# Nanobody variants against an Acidobacteriota cupin

The target is the Cupin 2 conserved barrel domain protein from Acidobacteriota, or possibly one domain of it.

Target sequence: MTKFFARLALVASVSAGSLAAQTALPPVTNDTVDRRTSAEIEKQAAELLKIAKEKPDGMGGVTLERYPGHLTMLTVRTKSGGGEMHKHFNDFFIVISGEANVLTGGTIPDAKEGANGEVRGSSVVGGVDHLIRKGDVLHISPGINHQTTVKPGTVFTYYVIKVEEPKS

Starting nanobody, numbered sequentially rather than by an antibody scheme: QLQLVESGGGLVQAGGSMRLSCAASRNIVLYAMGWHRQAPGKQRELVAKISYRRTLYADSVKGRFTISRDNTKNTVYLQMNSLKVEDTAVYYCAARLNAYEPDYWGQGTQVTVSS

Folding the sequences together gives this model.
Amino acid sequence: MTKFFARLALVASVSAGSLAAQTALPPVTNDTVDRRTSAEIEKQAAELLKIAKEKPDGMGGVTLERYPGHLTMLTVRTKSGGGEMHKHFNDFFIVISGEANVLTGGTIPDAKEGANGEVRGSSVVGGVDHLIRKGDVLHISPGINHQTTVKPGTVFTYYVIKVEEPKS
Amino acid sequence: QLQLVESGGGLVQAGGSMRLSCAASRNIVLYAMGWHRQAPGKQRELVAKISYRRTLYADSVKGRFTISRDNTKNTVYLQMNSLKVEDTAVYYCAARLNAYEPDYWGQGTQVTVSS
Repeated sequence: MTKFFARLALVASVSAGSLAAQTALPPVTNDTVDRRTSAEIEKQAAELLKIAKEKPDGMGGVTLERYPGHLTMLTVRTKSGGGEMHKHFNDFFIVISGEANVLTGGTIPDAKEGANGEVRGSSVVGGVDHLIRKGDVLHISPGINHQTTVKPGTVFTYYVIKVEEPKS
Repeated sequence: QLQLVESGGGLVQAGGSMRLSCAASRNIVLYAMGWHRQAPGKQRELVAKISYRRTLYADSVKGRFTISRDNTKNTVYLQMNSLKVEDTAVYYCAARLNAYEPDYWGQGTQVTVSS
């Protein structure tokens, strides 16, 4: 009985509120195989560095692909990032080149929540510091505040896999 | 910032073909590029996307439309074949670098398919 009315309500809501779905591209199918060579990644990182140098925050980031349940990014930083927290995503950082210090935990004093459980602010205060460099992998669970700090005058390049929190 | 200018629209008979172009003001190799359309009284909808040599199409255009790009010319194309009256819309070029930044949009080009 309850399943009958819920299906009807969702259909009406989807037809009225589909604008967000129109502006976002859907994920690729589950049956794709994507190979990215190190040479391709280096070339993409070089283009991202040009973008990072043009931006006040010193960050060039690109979504490489969206899959069901996860997405991949390549990010280049010439400056430290702000405080971040993702309510619904795990972050896996895989360092391609350079190094960074990632503060985890602590607080984001000026935290502001945006869409999809994305929380941002200027910094993380306190927490645990993790130095990561080429070849290192850092996993950050959903809900953990973090900030990526980059030494002035250096370039940090890392691959990010964002994995949705599984439904129970 | 990134600027996008569409061209190639106009009037075409049903069953005909048309190619739209989107010129970008900078290198687009990293951007996910797409075509969207908005018919009168309708919401804007995705038509096609191209990112890192992958393409996605709306079901309504699959098999009839082809998105492609030439990164050396900073240009994205939409080849539209077997056009239907239902394809009549303003077509917009869009670019996305990631989900944390606003998308870039062109001003649109009108496509009118007459019966």

Every structure and effect described here comes from computer prediction, not from measurement.

## 1. L30Y

The binder's L30, in CDR1, rests against target Q44, E47, L48 and V62. Replacing it with tyrosine is predicted to weaken binding greatly, and the starting design stays. The variant cannot be placed reliably on the target, so its contacts are unknown. The ring may be too bulky for a site that suits leucine.

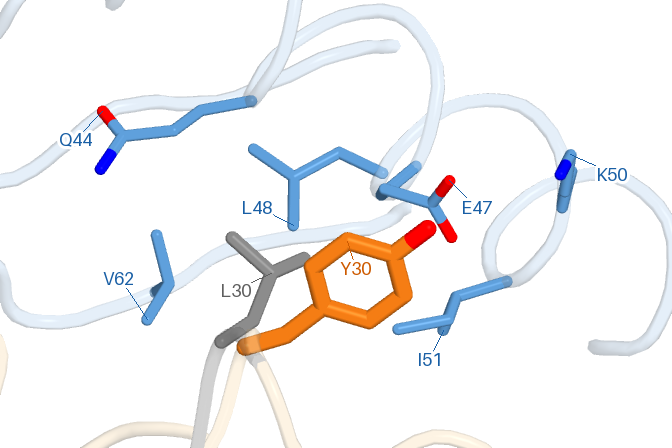
L30Y laid onto the earlier design's pose, with the old side chain gray, the new one orange, and target residues including Q44, E47, L48 and V62 blue. The close-ups each come from a single predicted structure, whose polar contacts are dashed; the text counts only contacts that most of the models share.

## 2. D103P

Proline replaces the binder's D103, a CDR3 residue that only grazes target T23. The change is predicted to strengthen binding and is carried forward. P103 lies against T23, while binder Y31 gains contact with target I51, and binder R54 gains a hydrogen bond to the target's P26 backbone and a salt bridge with E65. Proline probably helps by combining a compact contact surface with a stiffer loop end.

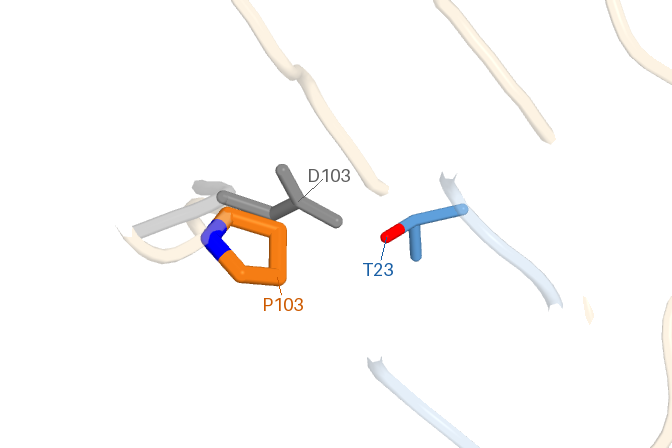
D103P beside target T23.

## 3. R54Y

In CDR2, binder R54 hydrogen-bonds to the backbone of target P26, leans on V28 and pairs with E65. Tyrosine here is predicted to diminish binding sharply, so arginine stays. Y54 trades those contacts for packing against target P27. Binder R53 picks up E65 but lets go of target E40 and the R35 backbone, which suggests that losing one arginine also unsettles its neighbor's polar contacts.

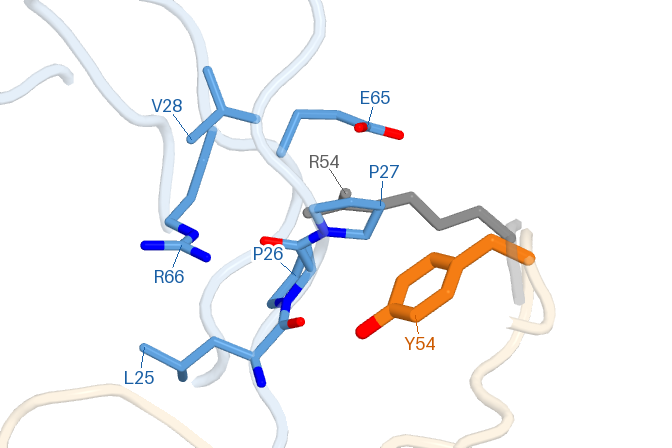
R54Y with target P26, P27, V28 and E65.

## 4. A99D

The binder's A99, in CDR3, makes only faint contact with target T63 and is changed to aspartate. This variant is predicted to boost binding and becomes the best design so far. D99 forms a backbone hydrogen bond with T63 and a salt bridge with target R66. The likely benefit is a charge pair that alanine cannot offer.

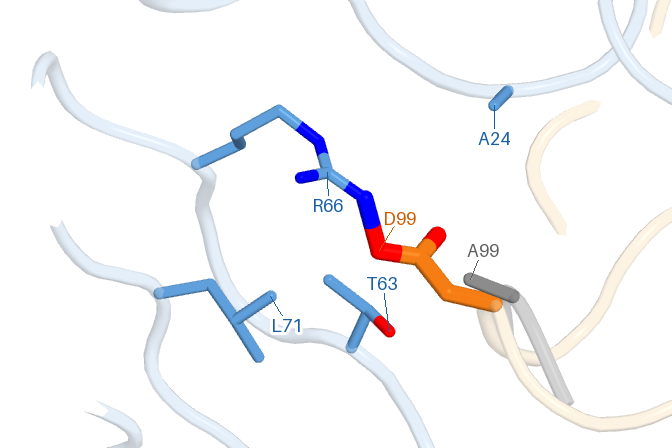
A99D near target T63 and R66.

## 5. R53E

Glutamate reverses the charge of binder R53, in CDR2. The arginine forms salt bridges with target D34 and E40, hydrogen-bonds to the R35 backbone and lies against R36 despite their like charges. The replacement is predicted to weaken binding and is dropped. E53 finds no stable partner, and the binder shifts on the target. Loss of the arginine's network is the probable cause, perhaps compounded by repulsion from D34 and E40.

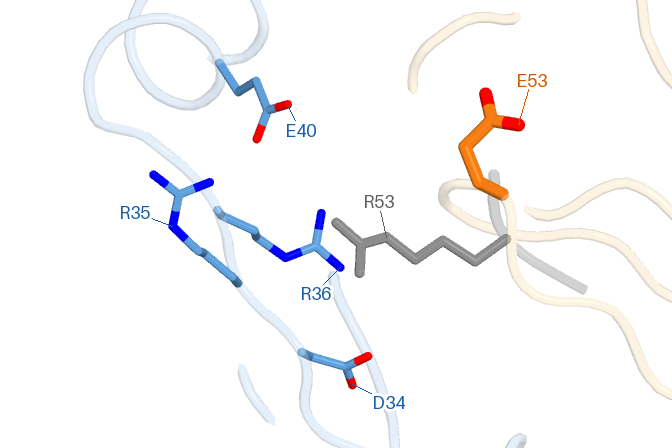
R53E with target D34, R35, R36 and E40.

## 6. Y100D

The ring of binder Y100, in CDR3, touches target M73, E118 and K162. Aspartate in its place is predicted to leave binding about the same, and tyrosine is retained. D100 forms a salt bridge with target R120, and binder A32 gains contact with target L25. These new interactions may roughly offset the lost packing.

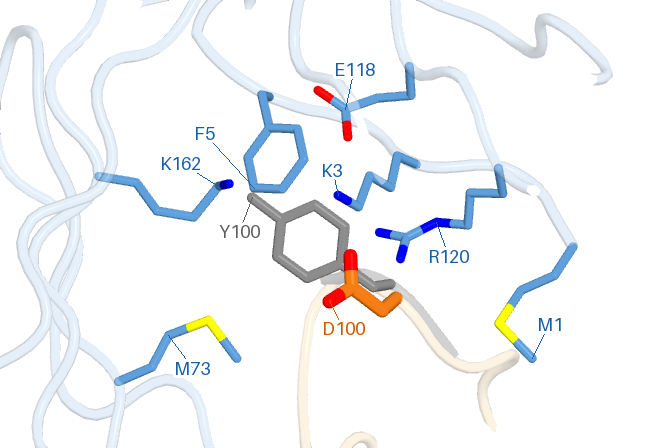
Y100D among target M73, E118, R120 and K162.

## 7. R53D

This variant puts aspartate at binder R53, whose partners are target D34, R35, R36 and E40. It is predicted to diminish binding, leaving the best design so far unchanged. D53 holds no lasting contact, the pose moves, and binder framework residues R44 and L46 lose their hydrogen bonds to target Q22. As with glutamate, an acid seems poorly matched to a site bordered by the target's own acids.

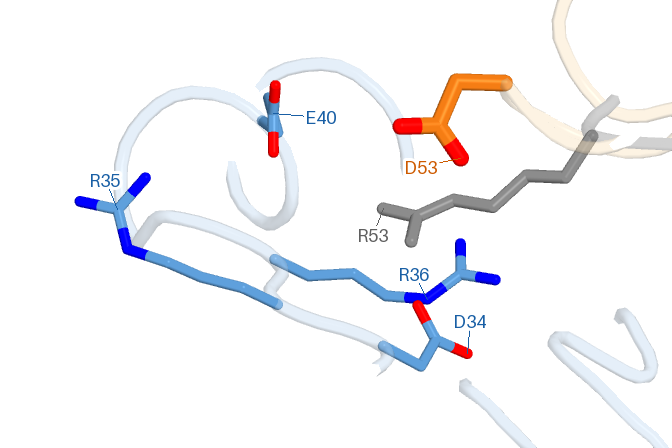
R53D beside target D34, R35, R36 and E40.

## 8. L30Y

Tyrosine now replaces binder L30 in the design carrying D103P and A99D, where the leucine touches target Q44, E47 and L48. The replacement is predicted to weaken binding severely and is not kept. Y30 still meets Q44 and E47 but no longer packs against L48, and binder H36 and L46 lose contacts with target Q22. Leucine's smaller, branched side chain probably fits this helix face better than a long, flat ring.

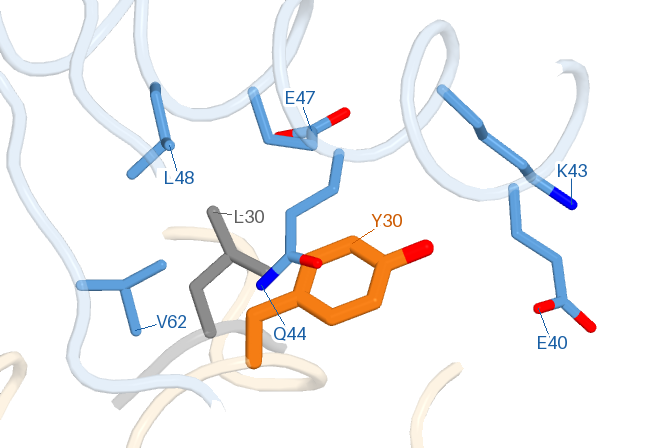
L30Y with target Q44, E47, L48 and V62.

## 9. E101A

The binder's E101, in CDR3, forms a salt bridge with target K55. Trimming it to alanine is predicted to diminish binding, so glutamate remains. A101 has no consistent contact with the target, and the other contacts are unchanged. That points to the charge pair itself as the useful feature.

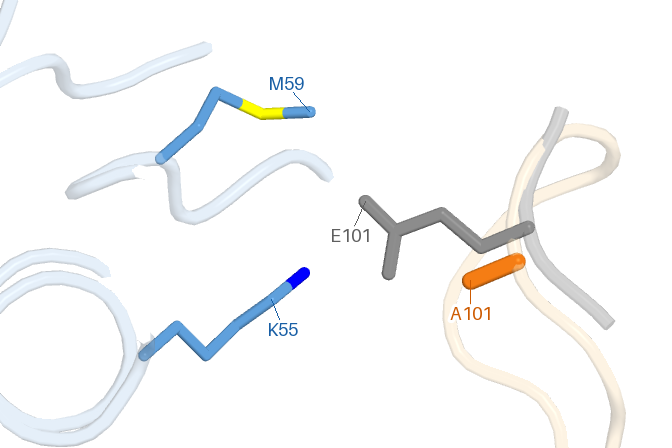
E101A near target K55 and M59.

## 10. Y52Q

Glutamine replaces binder Y52, a CDR2 residue resting on target E40. The variant is predicted to strengthen binding and takes over as the best design so far. Q52 hydrogen-bonds to target R36 and Q44, and neighboring binder R53 adds packing against target D34. A flexible amide, able to donate and accept hydrogen bonds, seems to suit this polar patch better than an aromatic ring.

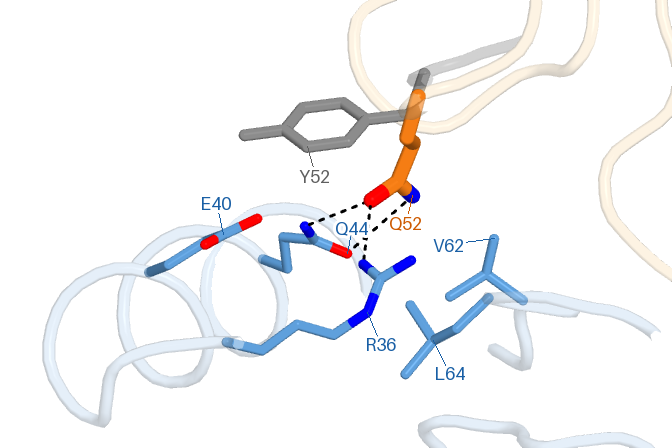
Y52Q with target R36, E40 and Q44.

## 11. Y100M

Binder Y100, which at this stage lies against target M73 and K162, is changed to methionine. Predicted binding is essentially unchanged, and the replacement is not adopted. M100 merely brushes target R120. Since giving up the ring's packing costs so little, this side chain probably contributes little to the interface.

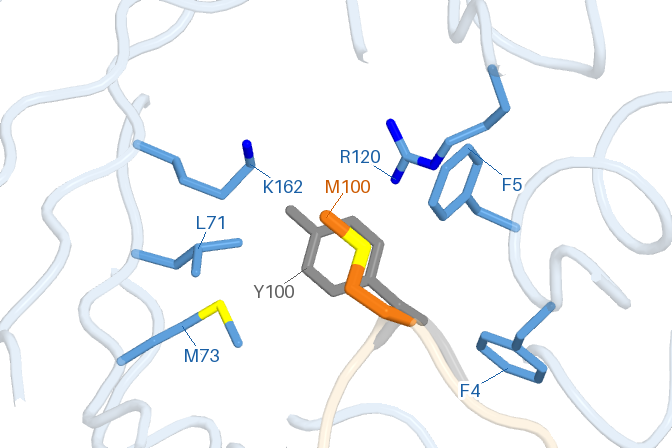
Y100M among target M73, R120 and K162.

## 12. L97F

In CDR3, binder L97 nestles against target I51, G61 and V62, and its backbone hydrogen-bonds to that of T63. Enlarging it to phenylalanine is predicted to weaken binding, so leucine stays. F97 keeps those contacts and also reaches target L48, but the pose shifts, and binder L30, H36 and R44 lose their packing against target E47, Q22 and L19, respectively. The larger ring may gain local contact at the expense of the overall fit.

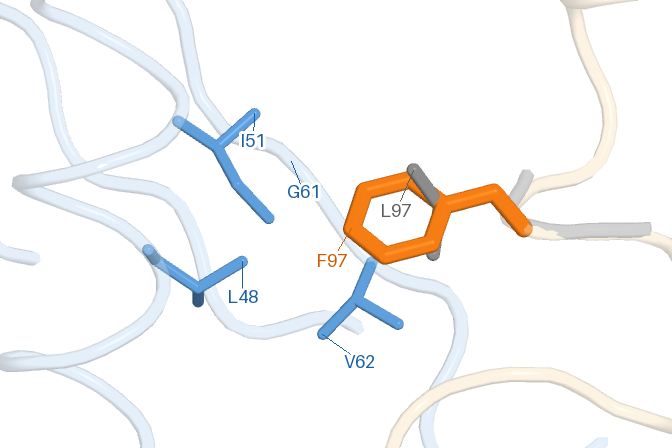
L97F, with the old binder laid onto the new pose, beside target L48, I51, G61 and V62.

## 13. P103N

Asparagine takes the place of binder P103, which sits against target A20 and T23. This is predicted to diminish binding, and proline is kept. N103 makes no persistent contact, and as the binder shifts, its R44 leaves target L19 while its L46 and K49 lose hydrogen bonds to target Q22. A more flexible, polar residue apparently supplies neither proline's snug fit nor its restraint on the loop.

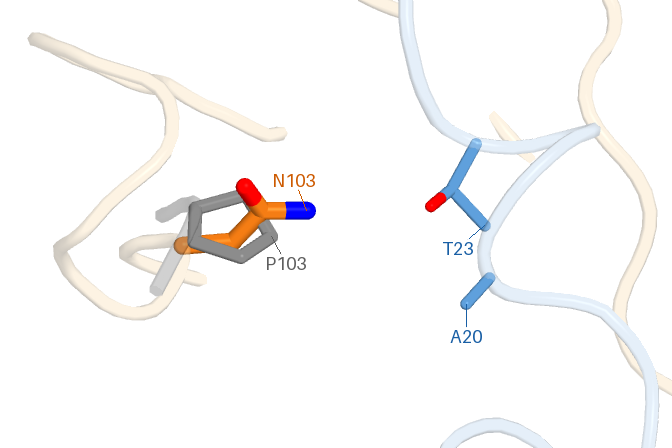
P103N with target A20 and T23.

## 14. P103Y

The same binder proline, in contact with target A20 and T23, is exchanged for tyrosine. The variant is predicted to weaken binding and is set aside. Y103 lies against T23 and hydrogen-bonds to its backbone, but the packing against A20 is gone, as are framework contacts with target L19 and Q22. Touching T23 thus seems insufficient, and proline's compact shape or rigidity is the likelier advantage.

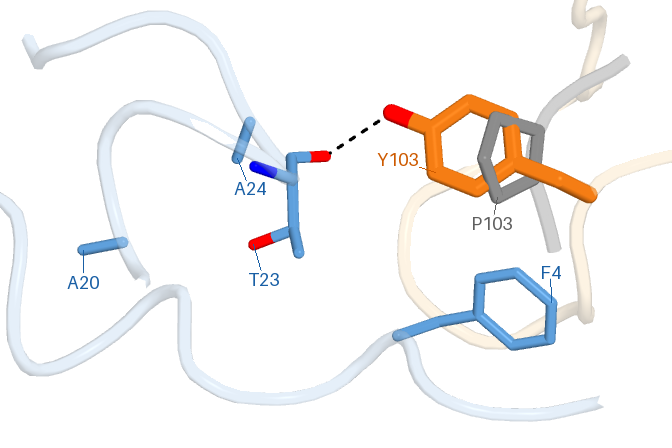
P103Y near target A20, T23 and A24.

## 15. R96H

The binder's R96, in CDR3, hydrogen-bonds to target T23 and the A20 backbone, and rests against T23 and A24. Histidine is predicted to make little difference to binding, so the best design so far keeps arginine. H96 bonds to the T23 backbone and touches target L25. The pose shifts, giving up contacts with target L19 and Q22 and adding others with L25, M59 and T63, an exchange that may roughly balance.

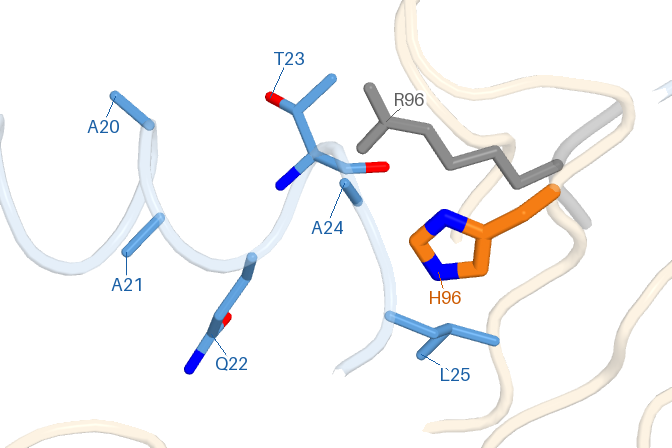
R96H alongside target A20 through L25.

## 16. R53I

Isoleucine replaces binder R53, which pairs with target D34 and E40, bonds to the R35 backbone and lies against D34 and R36. The change is predicted to diminish binding and is not carried forward. In a shifted pose, I53 touches target D34 and E65 but makes none of the polar bonds. A neutral residue falls short here as the acids do, suggesting that arginine's charge and reach matter beyond simply avoiding repulsion.

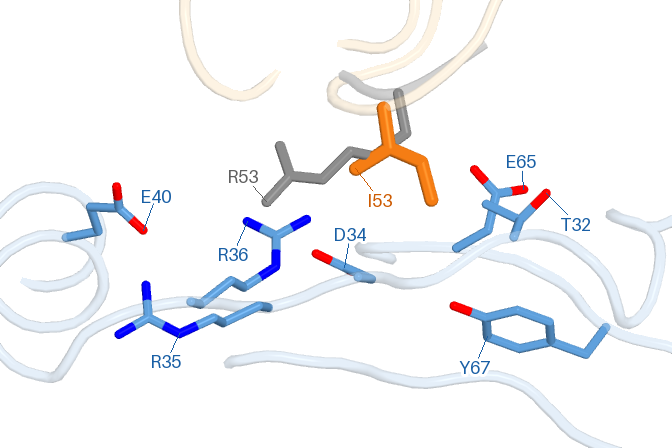
R53I with target D34, R35, R36, E40 and E65.

## 17. R26L

In CDR1, binder R26 forms a salt bridge with target E54. With leucine there, predicted binding holds roughly steady, and arginine stays. L26 scarcely reaches E54, while binder N27 gains a hydrogen bond to target E47, binder N98 meets target M73, and binder L46 loses its bond to target Q22. The salt bridge may be worth little, or the new contacts may compensate; the contacts alone do not settle which.

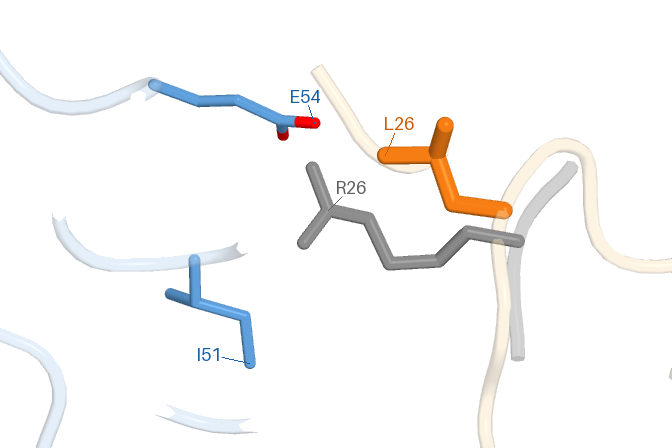
R26L beside target I51 and E54.

## The best design and what the target favors

The best design overall is variant 10, which carries D103P, A99D and Y52Q. Together these replacements are predicted to strengthen binding greatly over the start, and the modelled interface is a confident one.

Final sequence: QLQLVESGGGLVQAGGSMRLSCAASRNIVLYAMGWHRQAPGKQRELVAKISQRRTLYADSVKGRFTISRDNTKNTVYLQMNSLKVEDTAVYYCAARLNDYEPPYWGQGTQVTVSS

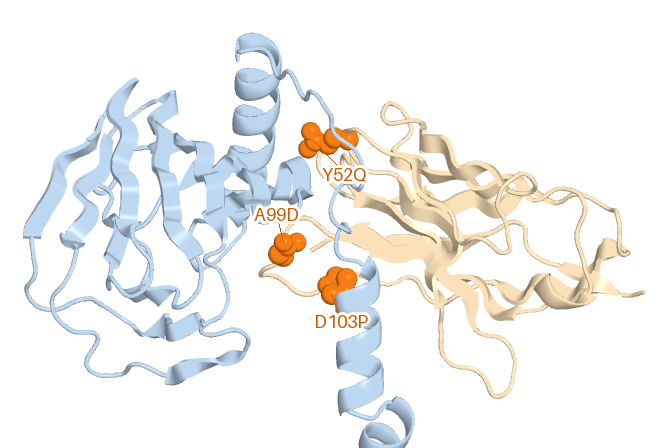
The whole final complex, with the target pale blue, the binder pale orange and the side chains changed by Y52Q, A99D and D103P as orange spheres.

The predictions favor a binder that matches the target's charges patch by patch. In CDR2, that means arginine at 53 for target D34 and E40, arginine at 54 for target E65 and the P26 backbone, and glutamine at 52 to hydrogen-bond with target R36 and Q44. In CDR3, it means acids at 99 and 101, facing target R66 and K55.

For packing, they favor leucines at binder positions 30 and 97, against the target surface around L48, I51 and V62, and proline at 103 against target A20 and T23. Binder positions 26, 96 and 100 tolerate the replacements tried, so a visible contact is not always an important one.

The predictions argue against aromatic rings at binder positions 30, 54, 97 and 103, with the largest losses for tyrosine at 30 and 54. They also disfavor an acid or isoleucine at 53, aspartate or asparagine at 103, and removing the acid at 101.